# Mutating an antibody against a FeoA-like protein

The target, a ferrous iron transporter FeoA-like domain-containing protein from Actinomycetaceae: MLLSQCPKRVRAKVAELDISEENLLRLHELGLRPGVNLHVVNRAAFGGVVVNIDGARVAVDRRSAHHINVEVIK

The starting antibody Fv: VH: EVTLKESGPALVKPTQTLTLTCTFSGFSLSSDDISVGWIRQPPGKALEWLANIFSDDFKNYNPSLKNRLTISKDTSKNQVVLTMTNMDPVDTATYYCARADDSKMYVWGQGTMVTVSS VL: DIQMTQSPSSLSASVGDRVTITCLASEDIQKYLAWYQQKPGKAPKLLIYAASTLQSGVPSRFSGSGSGTDYTLTISSLQPEDFATYYCQQTLIAPPTFGGGTKVEIK

Modelled complex:
């Protein structure tokens, strides 16, 4: 499923990121990489998503969230 | 050039419903990374964010006002509409619409003053 | 909701002074903070976003800094056109709440 569609508090694993090189580098430096576990904490102020990765909150812009695939984890 | 302009009544009686229209030009609400939102400011007081809407009809509301607010859009007219029910004198404010992306509200309308009084 | 506490509520300064305004968030907002300038009778104007990124067309005397919960707007040398009210806004979690404002007045 797309990260933009992932419900709050659902645990998921990052599968594929099909986003701009600029945003990929930024999110990668914040720990959002293929194979990483996350859960959605909240919706961002302007329509993106806030995720938790290893205790750190990472805000993902709405456009990027539409192009990040995640796989739900029990 | 990107512009936004608010329109609606200058005077509303208590308990009535306010309808405000934001008409914008220089862009369309078709990209998934921008929104149009509403902010109000009572005279001499701080700014208060009210609501926003995206091209896919995704909406966010200020939780303290959620039961009183409805936001909608007319993409063909480049308009966003805010309705606010059960108006009270404390709702007297200047109402702004603004264009935002994921981090900032970077183009604002001039604002429209709405007075709620008997 | 994330509360934003802005200080001072007002200050008086002279042209050429260095002015510092602070904004305190009730929780870590991870540099998702914007600063706005508002003159009487006018709409707010964006100055800074992402805590420290200057909006296009904004003079370089404006700068922003901070992390976590503590953020600062600095005007390095106050100009006559800088007498205004300044607002911070957290842009991390909906609703994007504003600070109470800081009025900068002529001394």
């Amino acid at each position: 499923m797309l990260l933009s569609q992932c419900p709050k508090r659902v645990r998921a694993k990052v599968a594929e990121l099909d986003i701009s090189e600029e945003n990929l580098l930024r999110l990668h430096e914040l720990g959002l990489r293929p194979g990483v576990n996350l859960h959605v904490v909240n919706r961002a102020a302007f329509g993106g998503v806030v995720v938790n990765i290893d205790g750190a909150r990472v805000a993902v812009d709405r456009r990027s969230a539409h192009h990040i695939n995640v796989e739900v984890i029990k | 050039e990107v512009t936004l302009k608010e329109s609606g009544p200058a005077l509303v009686k208590p308990t009535q419903t306010l309808t405000l229209t934001c008409t914008f030009s220089g862009f369309s609400l078709s990209s998934d990374d921008i929104s149009v939102g509403w902010i109000r400011q009572p005279p001499g007081k701080a700014l208060e964010w009210l609501a926003n809407i995206f091209s896919d009809d995704f909406k966010n509301y200020n939780p303290s006002l959620k039961n009183r607010l409805t936001i909608s859009k007319d993409t063909s007219k480049n308009q966003v509409v805010l309705t606010m029910t059960n108006m009270d004198p404390v709702d007297t404010a200047t109402y702004y619409c603004a264009r935002a992306d994921d981090s900032k509200m970077y183009v604002w309308g001039q604002g429209t003053m709405v007075t709620v009084s008997s | 909701d994330i509360q934003m506490t802005q200080s001072p509520s007002s200050l008086s300064a002279s042209v050429g002074d260095r002015v510092t305004i602070t904004c305190l968030a009730s929780e870590d907002i991870q540099k998702y903070l914007a600063w706005y300038q508002q003159k009487p009778g006018k709409a707010p104007k964006l100055l800074i976003y992402a805590a420290s990124t200057l909006q296009s067309g904004v003079p370089s005397r404006f700068s922003g800094s901070g992390s976590g919960t503590d953020y600062t707007l600095t005007i390095s040398s106050l100009q006559p056109e800088d007498f205004a009210t300044y607002y911070c806004q957290q842009t991390l979690i909906a609703p994007p709440t504003f600070g109470g404002g800081t009025k900068v007045e002529i001394k």

The site spans strand residues Asn42, Arg43, Ala44, Gly47, Val50, Arg57 and Ala59, loop residues Ala45, Phe46 and Asp61, and helical Arg62 and Arg63. Target residues have no prefix, while H: and L: mark the antibody's heavy and light chains, each numbered sequentially.

None of these antibodies has been made or assayed; all structures and binding effects are predictions. Each candidate is built on and compared with the baseline, the best design so far.

## Candidate 1: H:p.Asp32Lys + H:p.Asp33Ser + H:p.Asp102Arg

In CDR-H1, H:Asp32 touches His66 and hydrogen-bonds through its backbone to Arg62, while H:Asp33 forms a salt bridge with Arg63. H:Asp102, in CDR-H3, lies against Asp61. Replacing all three is predicted to impair binding. No reliable pose emerges, but stripping acids from beside an arginine-rich site may be costly.

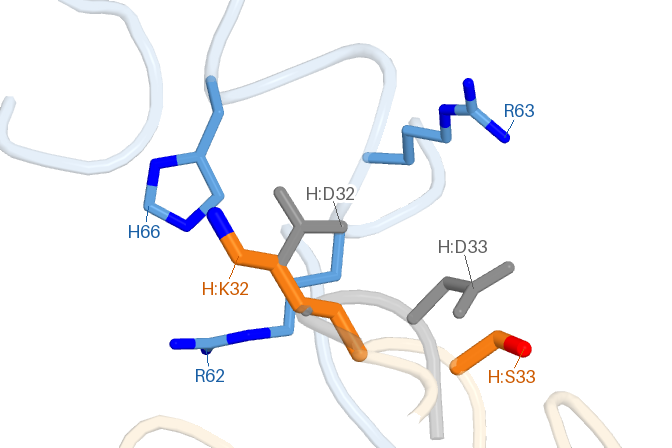
H:p.Asp32Lys + H:p.Asp33Ser near Arg62, Arg63 and His66, with old side chains gray, new ones orange and target residues blue. Only one of the repeated predictions is pictured each time, with dashes for its possible hydrogen bonds; some don't hold up in repeat predictions, and the text doesn't count them.

## Candidate 2: H:p.Asp102Arg

This mutation alone reverses the charge of H:Asp102, which sits close to the similarly negative Asp61. Predicted affinity is about unchanged. The pose is too uncertain to explain why, but the result points toward the CDR-H1 mutations as contributors to the previous loss.

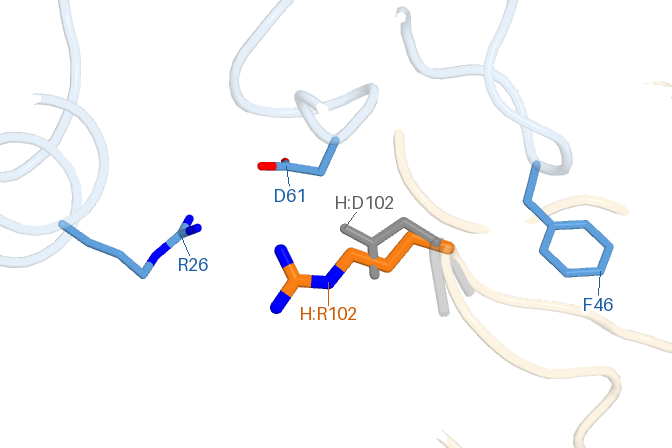
H:p.Asp102Arg with Arg26, Phe46 and Asp61.

## Candidate 3: H:p.Ala100Ile

The small H:Ala100 in CDR-H3 rests against Phe46. Isoleucine scores above the baseline and is carried forward. It meets the same ring, plausibly covering it with more hydrophobic surface. Elsewhere, L:Ala94 gains a backbone hydrogen bond with Arg43 and H:Phe58 reaches Gly47, while H:Asp32 releases Arg62 and His66.

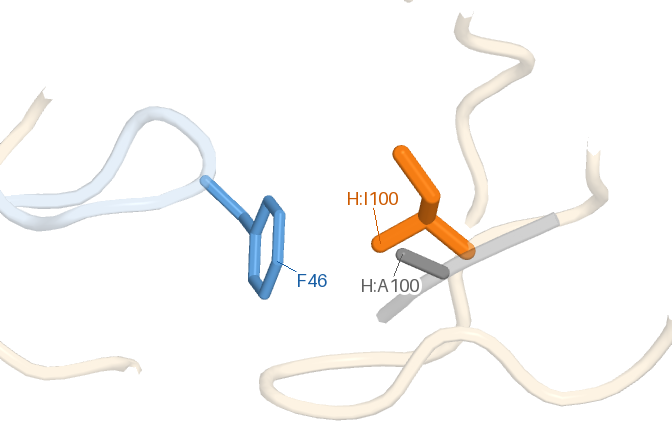
H:p.Ala100Ile beside Phe46.

## Candidate 4: L:p.Leu92Phe

L:Leu92 in CDR-L3 touches Val50 and shares a backbone hydrogen bond with Ala45. With phenylalanine, predicted affinity rises, setting a new baseline. The ring keeps those contacts and extends to Arg57 and Ala59, so its broad face probably suits this strand surface. H:Asn52 and H:Asn60 also gain hydrogen bonds to the Phe46 backbone.

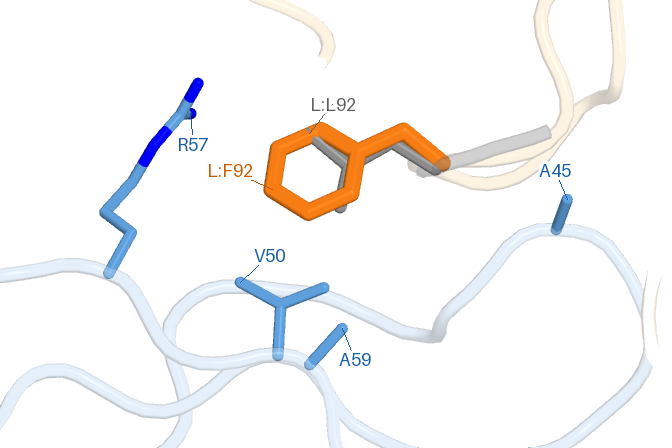
L:p.Leu92Phe with Ala45, Val50, Arg57 and Ala59.

## Candidate 5: L:p.Glu27Trp + L:p.Gln89Phe + L:p.Phe92Gly

L:Glu27 in CDR-L1 pairs with Arg57, L:Gln89 grazes Phe46, and L:Phe92 covers Val50, Arg57 and Ala59. The candidate scores far below the baseline and yields no dependable pose. Removing both a salt bridge and the ring is a likely cause, though the effects cannot be separated.

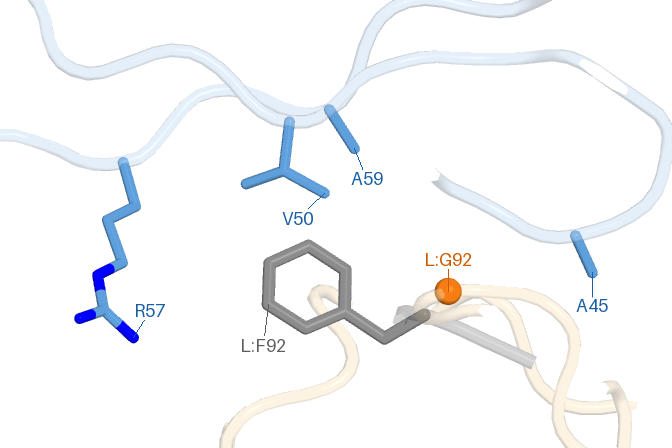
L:p.Phe92Gly with Ala45, Val50, Arg57 and Ala59.

## Candidate 6: H:p.Asp56Gln + H:p.Asn60Asp + L:p.Ala94Ser

In CDR-H2, H:Asp56 pairs with Arg62 and H:Asn60 hydrogen-bonds to the Phe46 backbone. L:Ala94 touches Arg43 and Ala45. Together the mutations are predicted to improve binding, and all three enter the baseline.

H:Asp60 now forms a salt bridge with Arg43, whose backbone bond to L:Ser94 persists. H:Gln56 only brushes Arg62, but H:Asp33 and H:Ser55 engage that arginine instead. The new charge pair at Arg43 is a plausible contributor, although it is not isolated here.

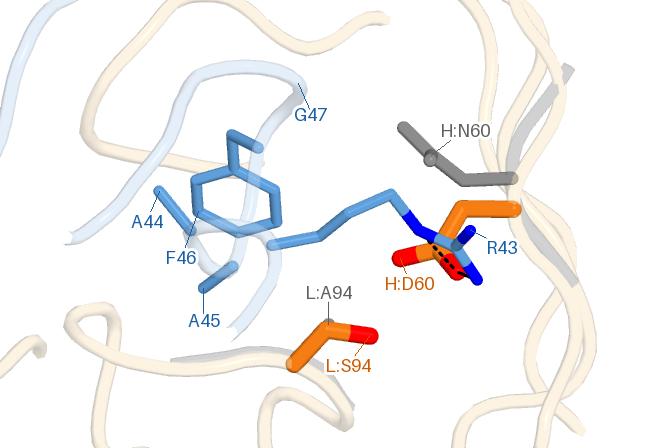
L:p.Ala94Ser + H:p.Asn60Asp near Arg43, Ala45 and Phe46.

## Candidate 7: L:p.Thr91Val

L:Thr91 in CDR-L3 leans on Phe46. Valine scores level with the baseline and is not kept. It is similar in shape and makes the same contact, suggesting that the threonine hydroxyl matters little.

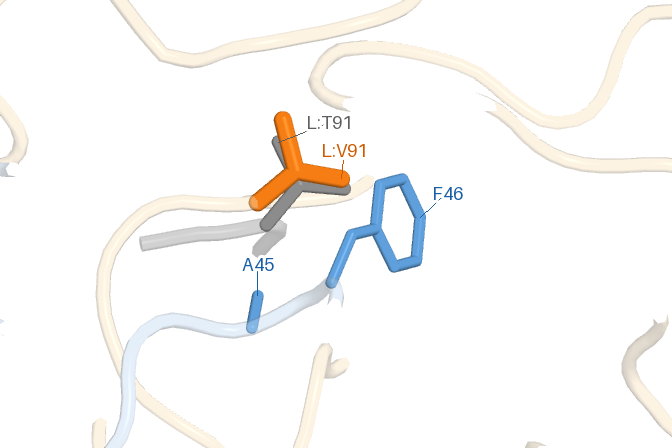
L:p.Thr91Val beside Ala45 and Phe46.

## Candidate 8: L:p.Thr91Trp

The same threonine beside Phe46 now becomes tryptophan. The modelled interaction gets much weaker. Although L:Trp91 touches Ala45 and Phe46, H:Met105 loses Phe46 and H:Asp33 loses its bridge to Arg62. The bulky indole probably crowds the space where both chains meet the target's ring.

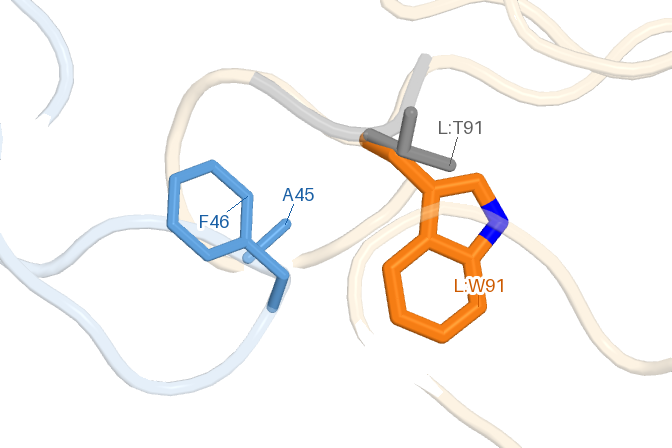
L:p.Thr91Trp beside Ala45 and Phe46.

## Candidate 9: H:p.Ser55Thr + H:p.Asp60Tyr + L:p.Ile93Asn

H:Ser55 hydrogen-bonds to Arg62, H:Asp60 pairs with Arg43, and L:Ile93 lies on Asn42 and Val50. Predicted affinity falls sharply. The antibody adopts a different pose: L:Asn93 bonds to the backbone of Arg62 and Arg63, H:Tyr60 touches Ala44, and H:Thr55 has no consistent partner. The replaced residues may jointly have anchored the earlier orientation.

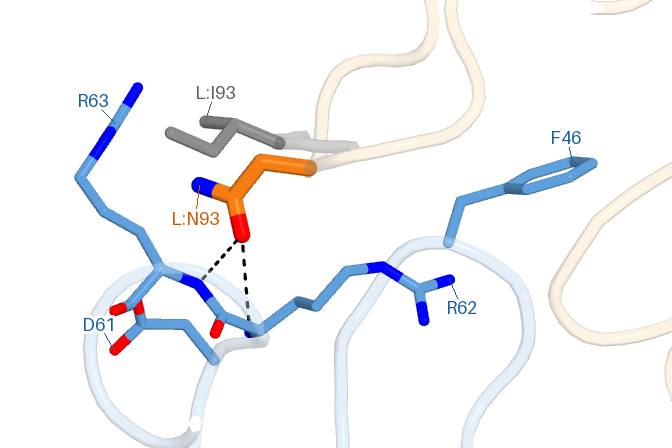
L:p.Ile93Asn with Phe46, Asp61, Arg62 and Arg63, the old binder overlaid on the new pose.

## Candidate 10: H:p.Asp101Ile

H:Asp101 in CDR-H3 only skims Phe46. The modelled interaction holds steady, and the baseline stays. H:Ile100 and H:Ser103 settle against Phe46, but H:Ile101 finds no lasting contact, which may be why its hydrophobic surface adds nothing.

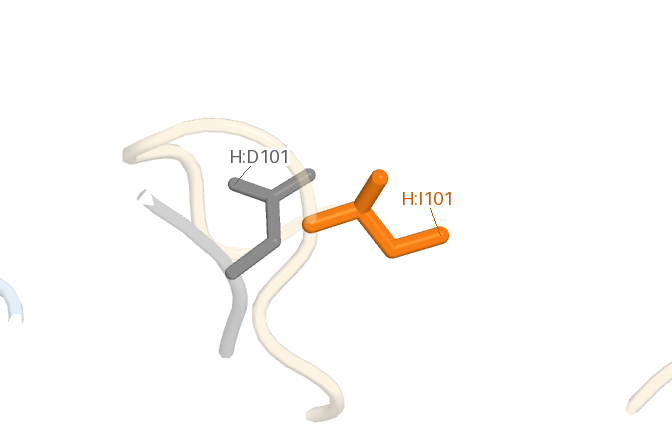
H:p.Asp101Ile, with no target residue near enough to draw.

## Candidate 11: H:p.Asp60Phe

Phenylalanine replaces H:Asp60, the salt-bridge partner of Arg43. This is predicted to diminish binding greatly. The ring contacts Arg43 and Gly47, but packing apparently cannot substitute for a complementary charge.

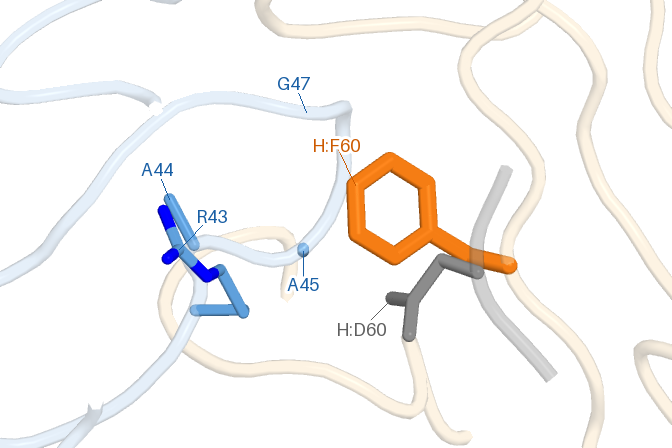
H:p.Asp60Phe with Arg43, Ala44, Ala45 and Gly47.

## Candidate 12: H:p.Phe54Asp + L:p.Phe92Leu

H:Phe54 in CDR-H2 touches Phe46, Gly47 and Arg62, while L:Phe92 spans Val50, Arg57 and Ala59. The pair of mutations scores below the baseline. H:Asp54 bridges to Arg62 and hydrogen-bonds to His66, but L:Leu92 falls short of Arg57 and Ala59, and H:Asp60 loses its bridge to Arg43. These losses seem to outweigh the new polar contacts.

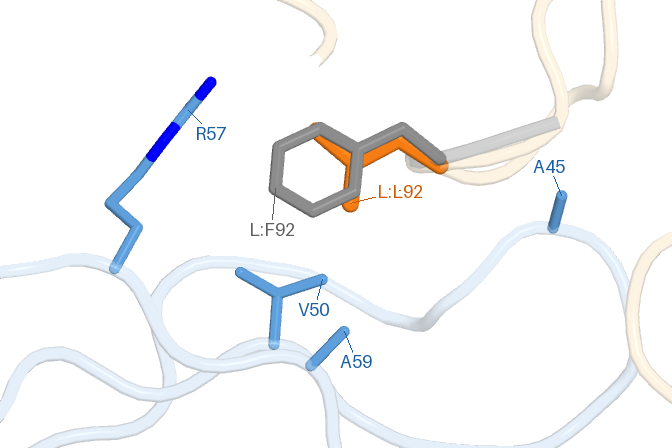
L:p.Phe92Leu with Ala45, Val50, Arg57 and Ala59.

## Candidate 13: H:p.Ser55Glu + L:p.Ser94Ala

H:Ser55 hydrogen-bonds to Arg62, and L:Ser94 holds Arg43 backbone to backbone. The combination is predicted to boost binding and becomes the baseline.

H:Glu55 lies along Arg62 and forms a salt bridge with it. H:Asp102 also pairs with Arg62, while H:Asp33 gives up its bridges to Arg62 and Arg63. Because the restored L:Ala94 keeps serine's contacts, glutamate is the likelier contributor, though neither is tried alone.

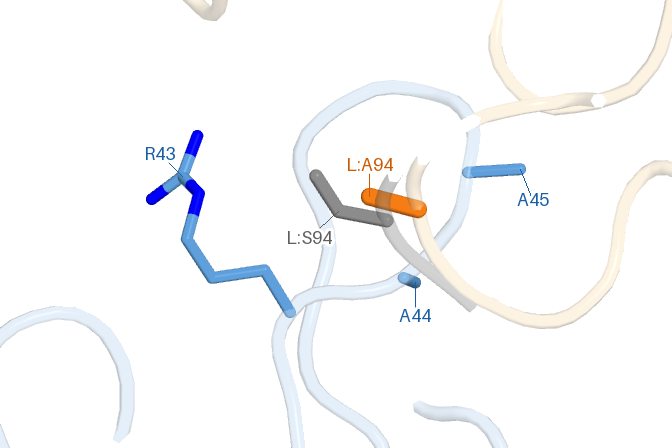
L:p.Ser94Ala with Arg43, Ala44 and Ala45.

## Candidate 14: H:p.Phe54Ser + H:p.Asp60Thr + L:p.Gln89Ser

H:Phe54 sits against Phe46, Gly47 and Arg62, H:Asp60 pairs with Arg43, and L:Gln89 lightly touches Phe46. Predicted affinity falls steeply. H:Ser54 retains only Arg62, and the other new residues have no stable target contact. Losing aromatic packing and the Arg43 bridge together probably explains the drop.

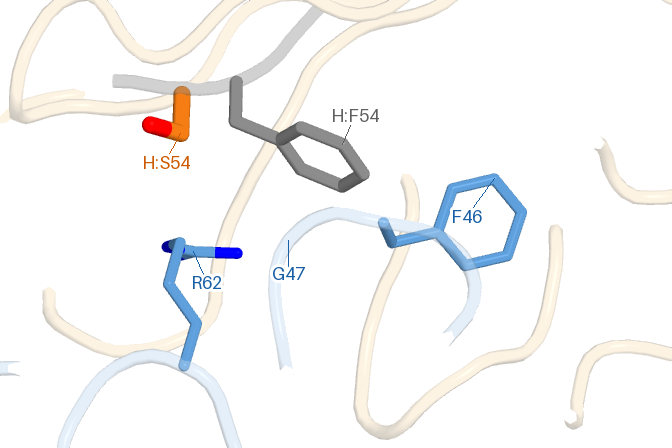
H:p.Phe54Ser with Phe46, Gly47 and Arg62.

## Candidate 15: H:p.Ser103Asp

H:Ser103 in CDR-H3 makes glancing contact with Phe46. Aspartate leaves predicted binding essentially unchanged and is not adopted. Its contact is just as faint, suggesting a peripheral position.

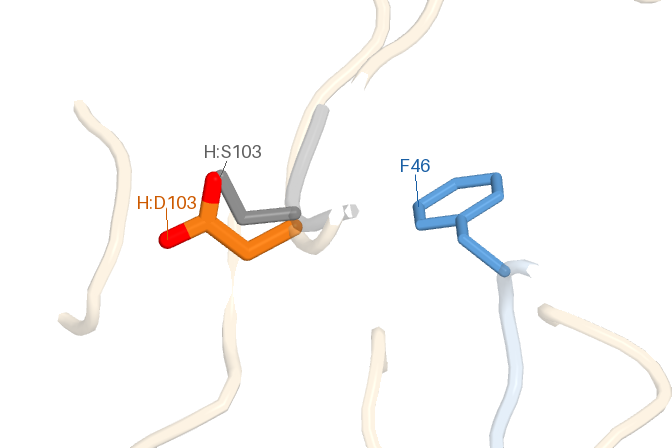
H:p.Ser103Asp near Phe46.

## Candidate 16: H:p.Phe54Asp + H:p.Asp60Ile + L:p.Glu27Thr

These mutations replace the H:Phe54 ring beside Phe46 and the acidic partners of Arg43 and Arg57. The result scores far below the baseline. H:Asp54 engages Arg62 and His66, H:Ile60 touches Arg43 and Phe46, and L:Thr27 lacks a steady partner. Extra charge at Arg62 seems a poor trade for leaving the other arginines without these acids.

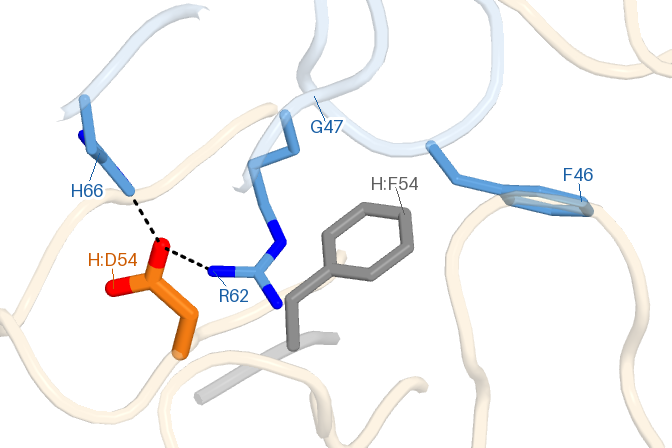
H:p.Phe54Asp with Phe46, Gly47, Arg62 and His66.

## Candidate 17: H:p.Phe54Asp + L:p.Ala94Val

H:Phe54 covers Phe46, Gly47 and Arg62, and L:Ala94 adjoins Arg43. The modelled interaction gets far weaker. H:Asp54 again bonds to Arg62 and His66 but leaves Phe46 and Gly47, and H:Asp102 loses its Arg62 bridge. L:Val94 keeps the backbone bond and adds Ala45. Lost ring packing and acids competing for Arg62 may be responsible, though valine could share the blame.

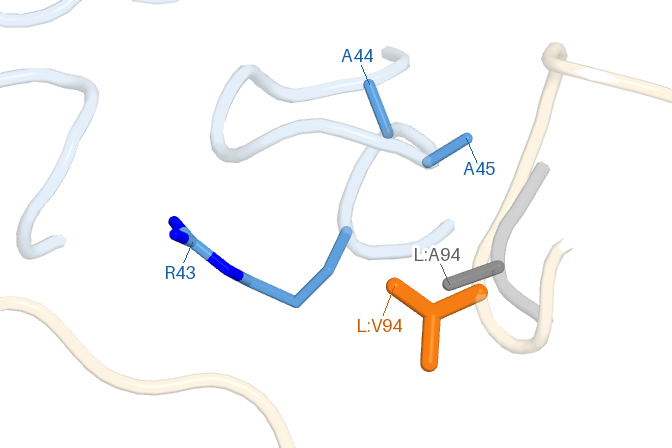
L:p.Ala94Val with Arg43, Ala44 and Ala45.

## Candidate 18: H:p.Asp60Tyr

H:Asp60, paired with Arg43, becomes tyrosine with no accompanying mutation. The change is predicted to impair binding. H:Tyr60 makes no persistent target contact, and L:Ile93 slips off Val50. As with phenylalanine, the missing salt bridge is the likely cost.

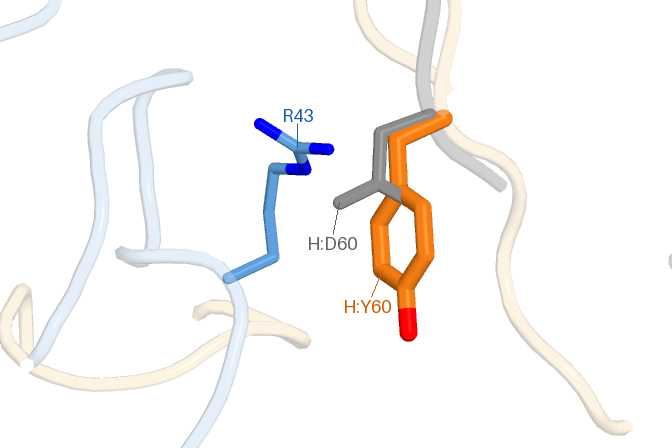
H:p.Asp60Tyr near Arg43.

## The resulting design

The best design overall is candidate 13: VH: EVTLKESGPALVKPTQTLTLTCTFSGFSLSSDDISVGWIRQPPGKALEWLANIFEQDFKDYNPSLKNRLTISKDTSKNQVVLTMTNMDPVDTATYYCARIDDSKMYVWGQGTMVTVSS VL: DIQMTQSPSSLSASVGDRVTITCLASEDIQKYLAWYQQKPGKAPKLLIYAASTLQSGVPSRFSGSGSGTDYTLTISSLQPEDFATYYCQQTFIAPPTFGGGTKVEIK

It carries H:p.Ser55Glu + H:p.Asp56Gln + H:p.Asn60Asp + H:p.Ala100Ile + L:p.Leu92Phe. Its predicted binding is far stronger than the starting antibody's, with moderate confidence in the modelled interface.

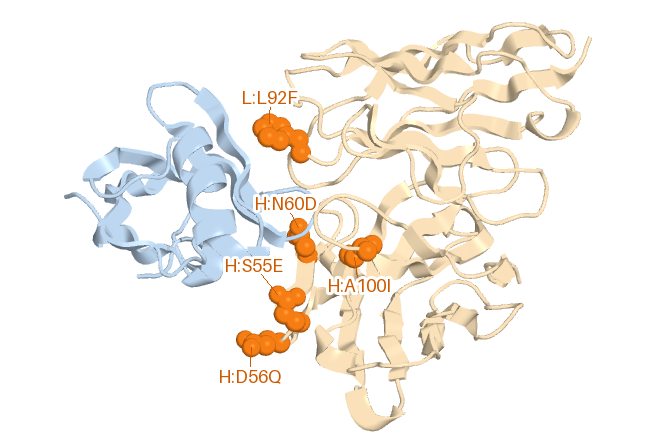
The final complex, with the target pale blue, the binder pale orange and side chains that differ from the start as orange spheres.

## What this target wants from a binder

The predictions favor a snug hydrophobic surround for Phe46, supplied by H:Phe54, H:Met105, L:Thr91 and L:Pro96. Position L:91 accepts compact threonine or valine. Isoleucine is preferred to alanine at H:100, although its Phe46 contact comes and goes between models. On the neighboring strands, they favor an aromatic ring at L:92 across Val50, Arg57 and Ala59, with L:Ile93 alongside and backbone hydrogen bonds from L:92 to Ala45 and L:94 to Arg43.

Around this core, the favored designs place acids opposite arginines: H:Asp60 at Arg43, H:Glu55 at Arg62 and L:Glu27 at Arg57. H:Asp60 has the firmest support, since replacing it alone lowers predicted affinity. The evidence for the other two, and for H:Phe54, comes only from combined mutations.

The predictions argue against tryptophan at L:91, a smaller side chain at L:92, an uncharged residue at H:60, and trading the H:54 ring for a small polar group, even one that gains a salt bridge.